Interface edits in a nanobody designed against a Flammeovirga DUF4168 domain-containing protein

The nanobody covered a largely helical surface of the DUF4168 domain-containing protein from Flammeovirga, where nonpolar side chains lay among lysines and acidic residues. All structures and changes in binding described here were computed, not measured.

Target sequence: MKKYFIILFAVLTTLTAFGQQKKNGKQKKSAFFATEFAQEFSLSKEVETKVYEIKLSQMDEAQVVFKAKKSNEITPEEAKAQLKVINKKYSKMILIESKVNQKEYYAFVKELQPKMKEVK

Starting nanobody: QVKLQQSGGGLVQPGGSLRLSCAASESISSFSVMGWYRQAPGNQRELVATIFGRTVTVYADSVKGRFTISRDNAKNTVYLQMNNLEPGDTAVYYCNLERLSSSGNVDDYWGQGTQVTVSS

Backbone model:
């Protein structure tokens, strides 16, 4: 007599830092960024939560630019220029809140970018 | 051209409170960044508090828990409530409003400055 073997998949998820239902892509990407950032630099939960808020606001503002480009209200060149300003502004805010070294921060962002694209 | 009129500074004893006001000549809803900076003699201008987007606030560590930035869109005014003032808060305070142009430039507006002096 052979018993059935139960295969247990242990899926280790580390993306539960905020303890809320993840609804849309902006919230998922922002939570992923904040969690990975706080883990990389050993940041407090308070700082992680603030970074999540900052990142979500950055994505909201960028979405306005992407929609304007898609509808031809602005040119691709104008959209690129606007996104550069938006990204610089929000990076400054994250640096102020986290106190992470600027060179290390930009290296982290560059390294994380491919993984950010996969978060949906 | 947007004009920013500041008020509410002055001389106060340690532990006292002041509220700074920054009234804009047009709707503040068109600005994506609203903030307060200060400069003491011999120092660089430093960030005190800022509002990014609709709800994100950032404070300098030296003022967290004592200062509160807020806005009143109906009055086109940005406020800085300063409680439990210390001699180290003595500076000229400047309000700053920023908005992004379609070409990707930052339109940057500054108030005239308001002296705050904390002395016994």
């Amino acid at each position: 007599m052979k018993k059935y073997f139960i295969i247990l998949f242990a899926v280790l998820t580390t993306l539960t830092a905020f303890g809320q239902q993840k609804k849309n892509g902006k919230q998922k990407k922002s939570a992923f960024f904040a969690t990975e950032f706080a883990q990389e630099f050993s940041l407090s939960k308070e700082v992680e939560t603030k970074v999540y808020e900052i990142k979500l606001s950055q994505m909201d503002e960028a979405q306005v630019v992407f929609k304007a480009k898609k509808s031809n209200e602005i040119t691709p060149e104008e959209a690129k220029a606007q996104l550069k300003v938006i990204n610089k502004k929000y990076s400054k805010m994250i640096l102020i809140e986290s106190k992470v070294n600027q060179k290390e921060y930009y290296a982290f962002v560059k390294e994380l970018q491919p993984k950010m694209k996969e978060v949906k | 051209q947007v004009k920013l009129q500041q008020s509410g500074g002055g001389l106060v004893q340690p532990g006292g409170s002041l509220r700074l006001s920054c009234a804009a000549s047009e709707s503040i809803s068109s600005f994506s960044v609203m903030g307060w900076y200060r400069q003491a003699p011999g120092n660089q201008r430093e960030l005190v508090a800022t509002i990014f987007g609709r709800t994100v606030t950032v404070y300098a560590d030296s003022v967290k828990g004592r200062f509160t930035i807020s806005r009143d869109n109906a009055k086109n005014t940005v406020y800085l409530q300063m409680n439990n003032l210390e001699p180290g808060d003595t500076a000229v305070y400047y309000c700053n409003l920023e908005r992004l142009s379609s070409s990707g430039n930052v339109d940057d507006y500054w108030g005239q400055g308001t002296q705050v002096t904390v002395s016994s």

Residues were numbered sequentially along each chain, not by an antibody scheme. In the starting model, the binder's CDR1 met target K89, CDR2 lay over target Y90, M93 and I96, and CDR3 rested on target Q82, V85 and I86. Binder framework residues D61 and K64 formed salt bridges with target K99 and E97, respectively. Each mutant was made from the best design so far and compared with it.

The S32L and V106I edits amounted to a predicted setback. In CDR1, S32 had hydrogen-bonded to target K89, while V106 in CDR3 had rested against target V85. A leucine side chain cannot make that bond and isoleucine needs more room, but the mutant could not be placed reliably, and neither edit could be singled out.

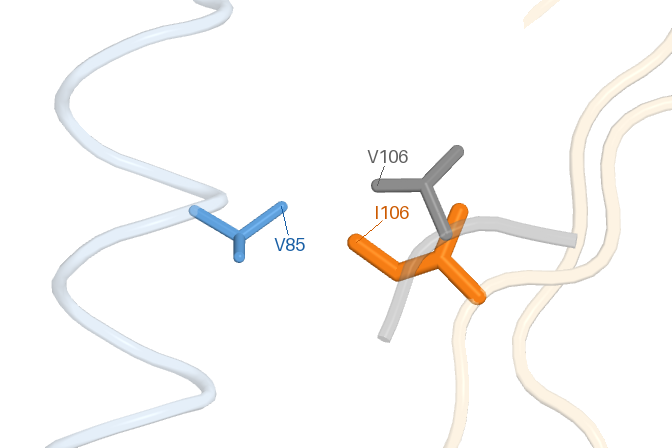
V106I overlaid on the earlier pose beside target V85, with the old side chain in gray, the new one in orange and the target in blue. Each close-up shows one of several predicted models, with close polar atoms joined by dashes; the discussion ignores those that don't recur across predictions.

The G53S mutant was predicted to bind more weakly than the starting design. This CDR2 glycine had only grazed target S57 and Y90, and the mutant's position was uncertain. The site may have lacked room for a side chain or required glycine's backbone flexibility.

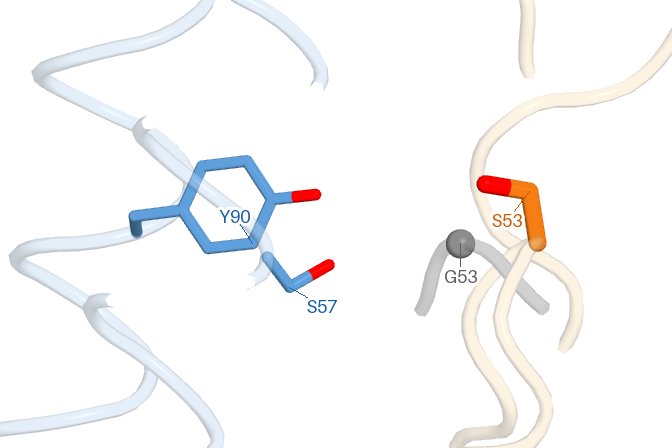
G53S overlaid on the earlier pose, with target S57 and Y90.

For S32Y with S102Y, the computed verdict was reduced binding. Binder S32 had bonded to target K89, and the backbone of CDR3 residue S102 to target Q82. Two aromatic rings may have been hard to fit in place of serines, although no dependable model emerged to show this.

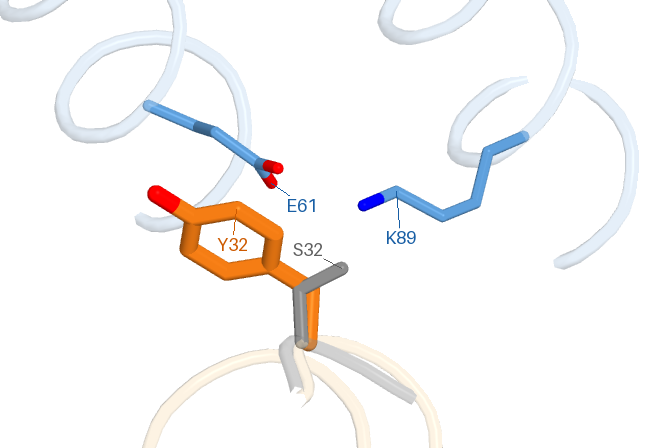
S32Y overlaid on the earlier pose, with target E61 and K89.

In CDR3, S101Y with S103N was a setback in the predictions. The original serines had made only glancing contact with target Q82 and A81, respectively. Those contacts did not explain the loss, and the mutant's placement was unresolved.

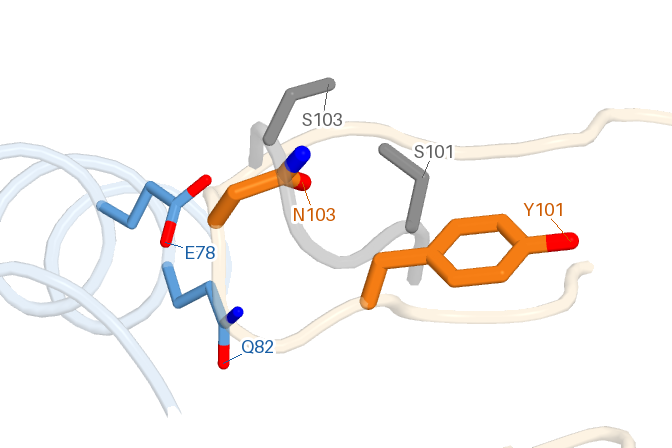
S103N and S101Y overlaid on the earlier pose, with target E78 and Q82.

The L100I mutant was modelled as a stronger binder than the starting design and became the best design so far. Both side chains at this CDR3 position lay against target Q82, V85 and I86. With the partners unchanged, the gain may have come from shape: isoleucine branches closer to the backbone, which could have steadied the loop or fitted this mostly nonpolar patch more closely.

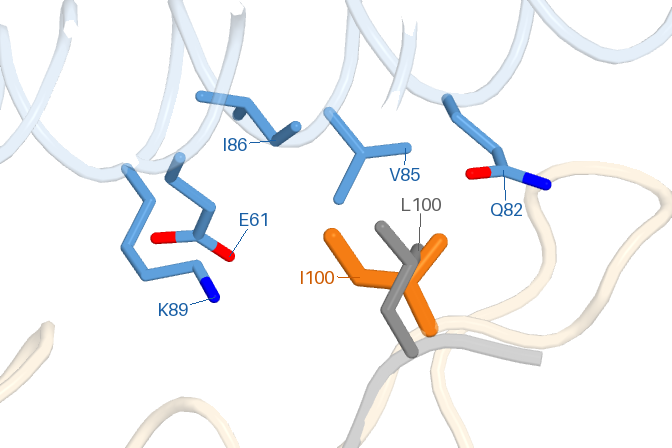
L100I with target E61, Q82, V85, I86 and K89.

The predicted verdict on V58T with G104T was greatly reduced binding. V58 in CDR2 had sat against target M93 and E97, and G104 in CDR3 had skimmed target A81, Q82 and V85. A hydroxyl beside methionine or a branched residue in place of glycine could each have been costly, but the mutant gave no trustworthy arrangement to inspect.

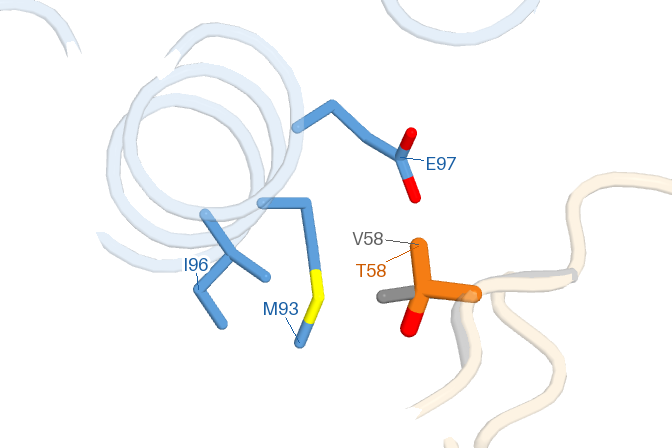
V58T overlaid on the earlier pose, with target M93, I96 and E97.

T50Y on its own was a large predicted setback. The CDR2 threonine had leaned on target M93, in the middle of the covered surface. The mutant could not be positioned with confidence, plausibly because the much larger tyrosine did not fit between the two proteins.

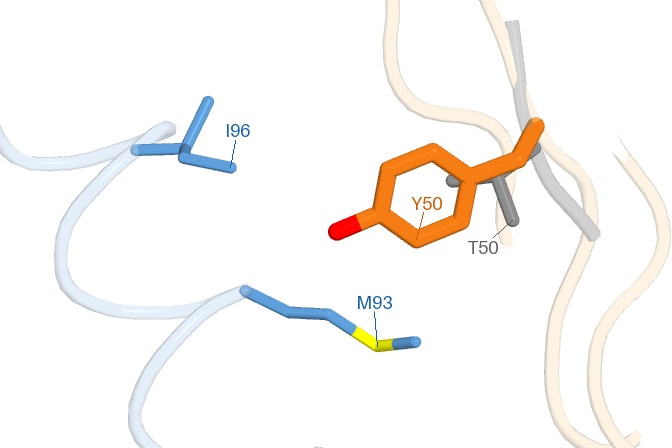
T50Y with target M93 and I96.

The mutant carrying S102Q and G104L was expected to bind far more weakly than the best design so far. In CDR3, the S102 backbone had bonded to target Q82, and G104 had lain just within reach of target A81, Q82 and V85. The new geometry was uncertain. Both mutants that replaced G104 had fared very poorly, suggesting a need for glycine, although each carried a second edit.

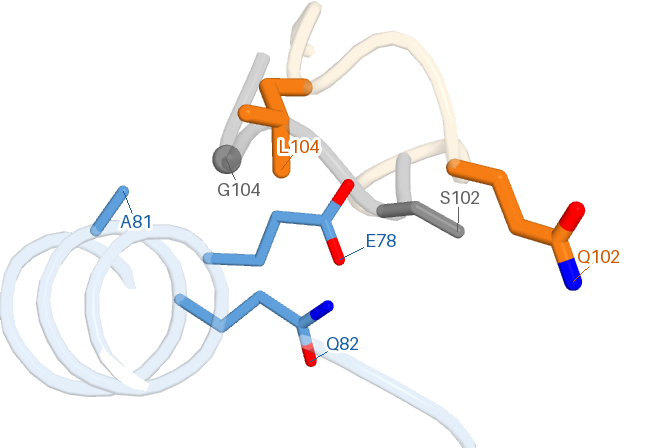
G104L and S102Q overlaid on the earlier pose, with target E78, A81 and Q82.

For S102R, the computed verdict was improved binding, and the edit was carried forward. The arginine kept the backbone hydrogen bond to target Q82, lay along target E78 and formed a salt bridge with it, and hydrogen-bonded to the backbone of target E73. Its length and positive charge probably suited an acidic edge of the site that serine could not reach.

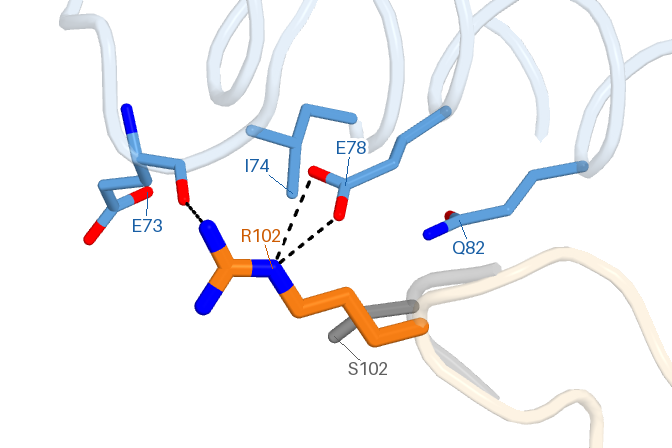
S102R with target E73, I74, E78 and Q82.

S32D with F52A was a large predicted improvement, and both edits were kept. Binder S32, by then only brushing target E61 and K89, gave way to an aspartate in equally faint contact with target V85 and K89. In CDR2, F52 had covered target I54, Y90 and M93, whereas A52 met target K89 and M93. The nanobody shifted: its L47 reached target I96, its V56 moved from target S57 to Y90 and M93, and its I100 drew away from target Q82 and I86. Removing the ring may have let it resettle, and aspartate may have been attracted to the nearby lysine, but the two effects were not separated.

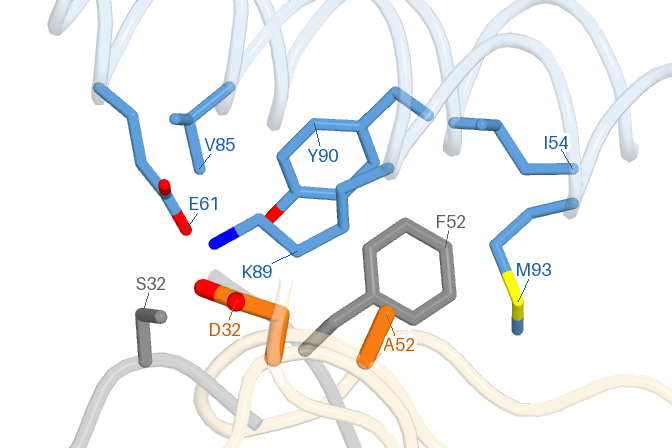
F52A and S32D with target I54, E61, V85, K89, Y90 and M93.

The mutant combining V33T and G53S was predicted to be a weaker binder than the best design so far. In CDR1, T33 hydrogen-bonded to target K89, which valine had only grazed. Binder S53 retained a light contact with target Y90 but not those that glycine had made with target E61 and K89. The pose moved, adding packing at binder A52 and V56 but separating binder L47, T50 and A52 from target I96, M93 and K89, respectively, and bringing binder D32 near the like-charged target E61. G53S was the likelier cause, having already been unfavorable alone.

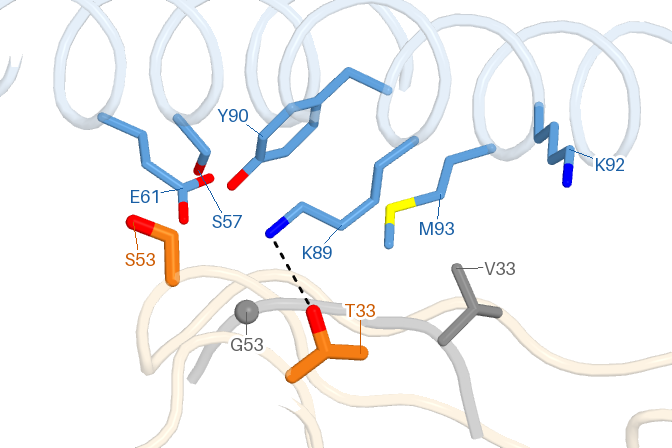
G53S and V33T with target S57, E61, K89, Y90 and M93.

The modelled verdict on V33T with T55D was improved binding, making this the best design so far. Binder T33 both hydrogen-bonded to and pressed against target K89, as threonine's hydroxyl and methyl groups allow. CDR2 position 55 had no persistent target contact before or after. As the pose shifted, the binder's D32 gained a backbone bond to target K89 while nearing target E61, and its A52 traded target K89 for Y90. Binder L47 and V56 left target I96 and Y90, respectively. The closer engagement of target K89 offered a plausible explanation, though an indirect effect of T55D remained possible.

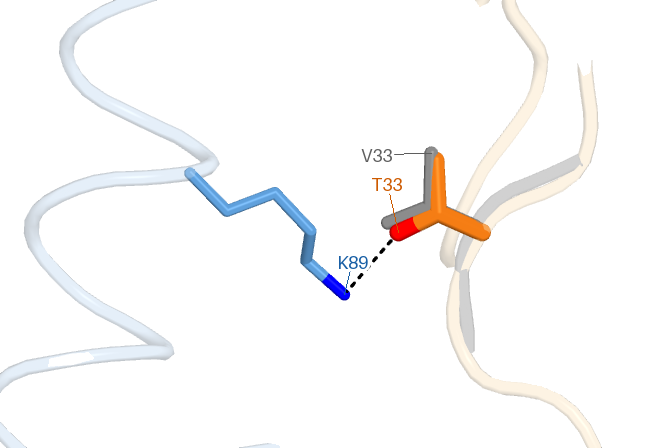
V33T beside target K89, with the earlier binder overlaid on the new pose.

V56K with G104H was a large setback in the predictions. V56 in CDR2 had nestled among target E53, I54 and M93, while binder G104 had lightly met target A81, Q82 and V85. No reliable complex was obtained. A long, charged lysine may have suited the partly nonpolar site poorly, and the CDR3 glycine had again been replaced.

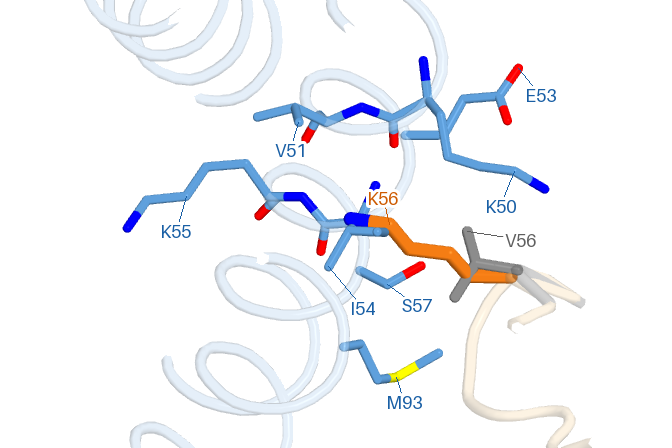
V56K overlaid on the earlier pose, with target residues including E53, I54, S57 and M93.

The mutant with S101I and R102A was about equal to the best design so far in predicted binding and was not adopted. Binder position 101 remained in marginal contact with target Q82. A102 kept the backbone bond to that residue but lost arginine's contacts with target E73 and E78. The contacts did not explain why this cost so little; isoleucine may have compensated, or arginine may have mattered less by this stage.

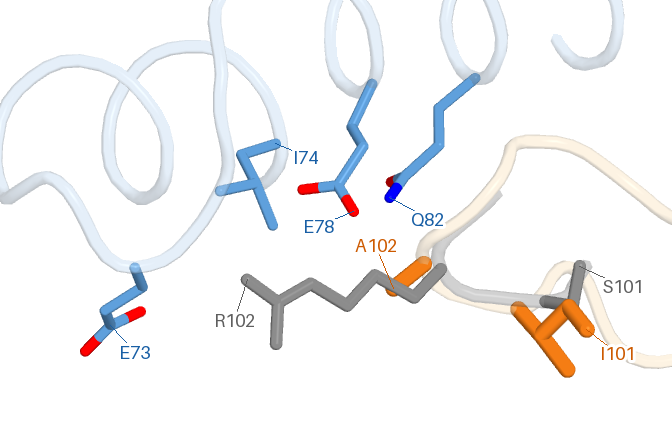
R102A and S101I with target E73, I74, E78 and Q82.

For Y59F, the computed verdict was essentially unchanged binding, and tyrosine was retained. Either ring at this CDR2 position only skirted target I96, although binder T50 lost its contact with target M93 in the mutant. The hydroxyl appeared to contribute little.

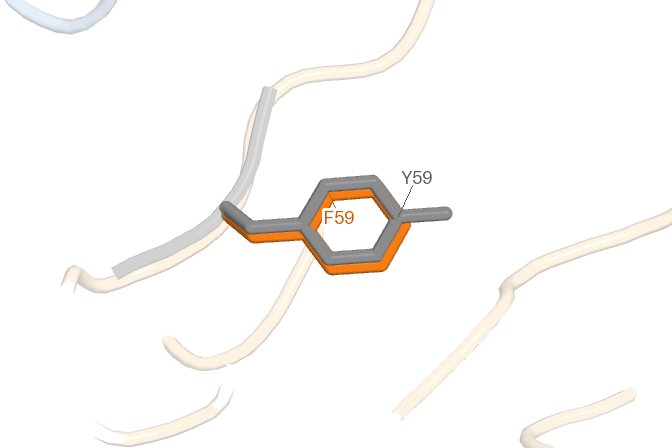
Y59F, with no target residue close enough to be drawn.

The reversion A52F was a neutral change in the predictions, so alanine stayed. The ring added target I54 to the contacts with target Y90 and M93. However, binder V56 lost target I54, and target K89 lost both its bond to the binder's D32 backbone and its packing with T33. These changes may have cancelled out, and the result cautioned against crediting the earlier large gain to F52A alone.

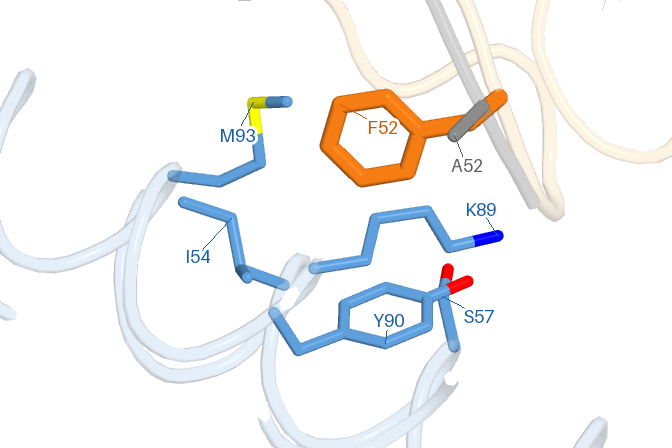
A52F with target I54, S57, K89, Y90 and M93.

The mutant bearing R54D and V58R, both in CDR2, was modelled as a far weaker binder than the best design so far. Despite lying near target K26, R54 had formed a salt bridge with target D60, rested on target L56 and bonded through its backbone to target S57. Binder V58 had covered target M93 and I96. The mutant's placement was uncertain, but an acid facing an acid and a charge on a nonpolar patch were both plausible penalties.

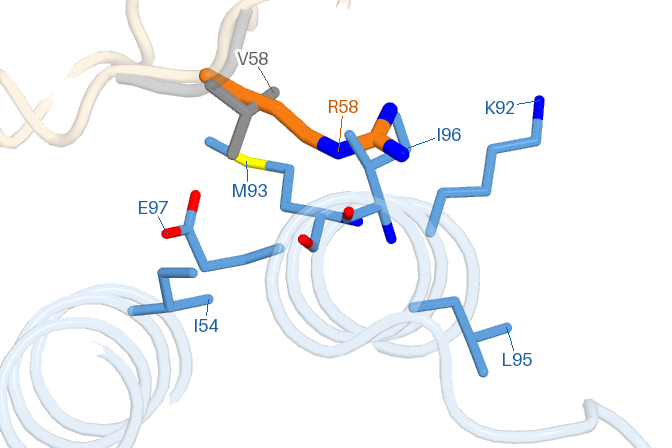
V58R overlaid on the earlier pose, with target residues including M93, I96 and E97.

The predicted verdict on A52G with I100L was reduced binding, and neither edit was kept. Binder G52 lost alanine's contacts with target Y90 and M93, whereas L100 added target I86 to Q82 and V85. The binder's G53 gained a backbone bond to target S57, but its D32 lost the one to target K89, and its T33 and T50 no longer lay against target K89 and M93. Either edit could have contributed, since one removed a packing methyl group and the other undid an earlier gain.

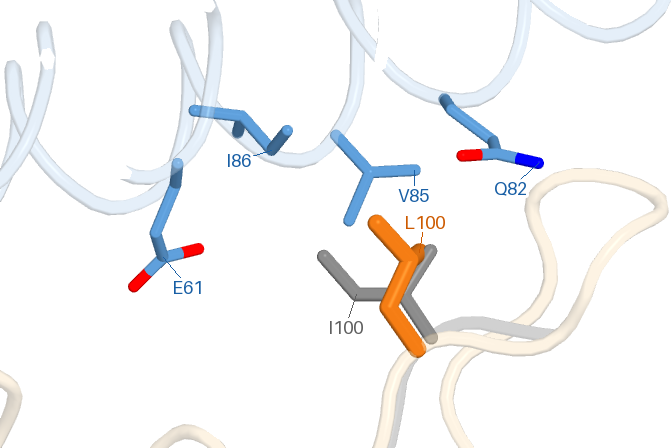
I100L with target E61, Q82, V85 and I86.

The best design overall carried S32D, V33T, F52A, T55D, L100I and S102R. It was predicted to bind far better than the starting nanobody, and its interface was modelled with confidence.

Final sequence: QVKLQQSGGGLVQPGGSLRLSCAASESISSFDTMGWYRQAPGNQRELVATIAGRDVTVYADSVKGRFTISRDNAKNTVYLQMNNLEPGDTAVYYCNLERISRSGNVDDYWGQGTQVTVSS

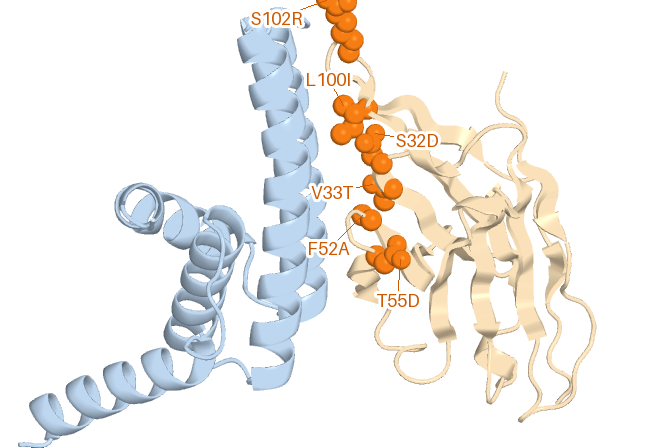
The whole final complex, with the target in pale blue, the binder in pale orange and the side chains that differ from the start as orange spheres.

Taken together, the predictions favored compact, uncharged binder side chains over the nonpolar patch formed by target I54, Y90, M93 and I96. These were T50, A52, V56 and V58, although position 52 also accepted phenylalanine. Isoleucine was preferred to leucine at binder position 100, against target Q82 and V85. The favored design surrounded this core with polar partners: binder T33 and the D32 backbone for target K89, binder T57 for target K50, and salt bridges from binder R54, D61, K64 and R102 to target D60, K99, E97 and E78, respectively. Arginine at binder position 102 improved on serine but was dispensable when S101I accompanied its removal.

The predictions argued most directly against tyrosine at binder position 50 and serine in place of G53. Less certainly, because the edits came in pairs, they disfavored leucine or tyrosine at binder position 32, glycine at 52, charge reversal at 54, polar or charged replacements for V56 and V58, and larger residues in place of G104.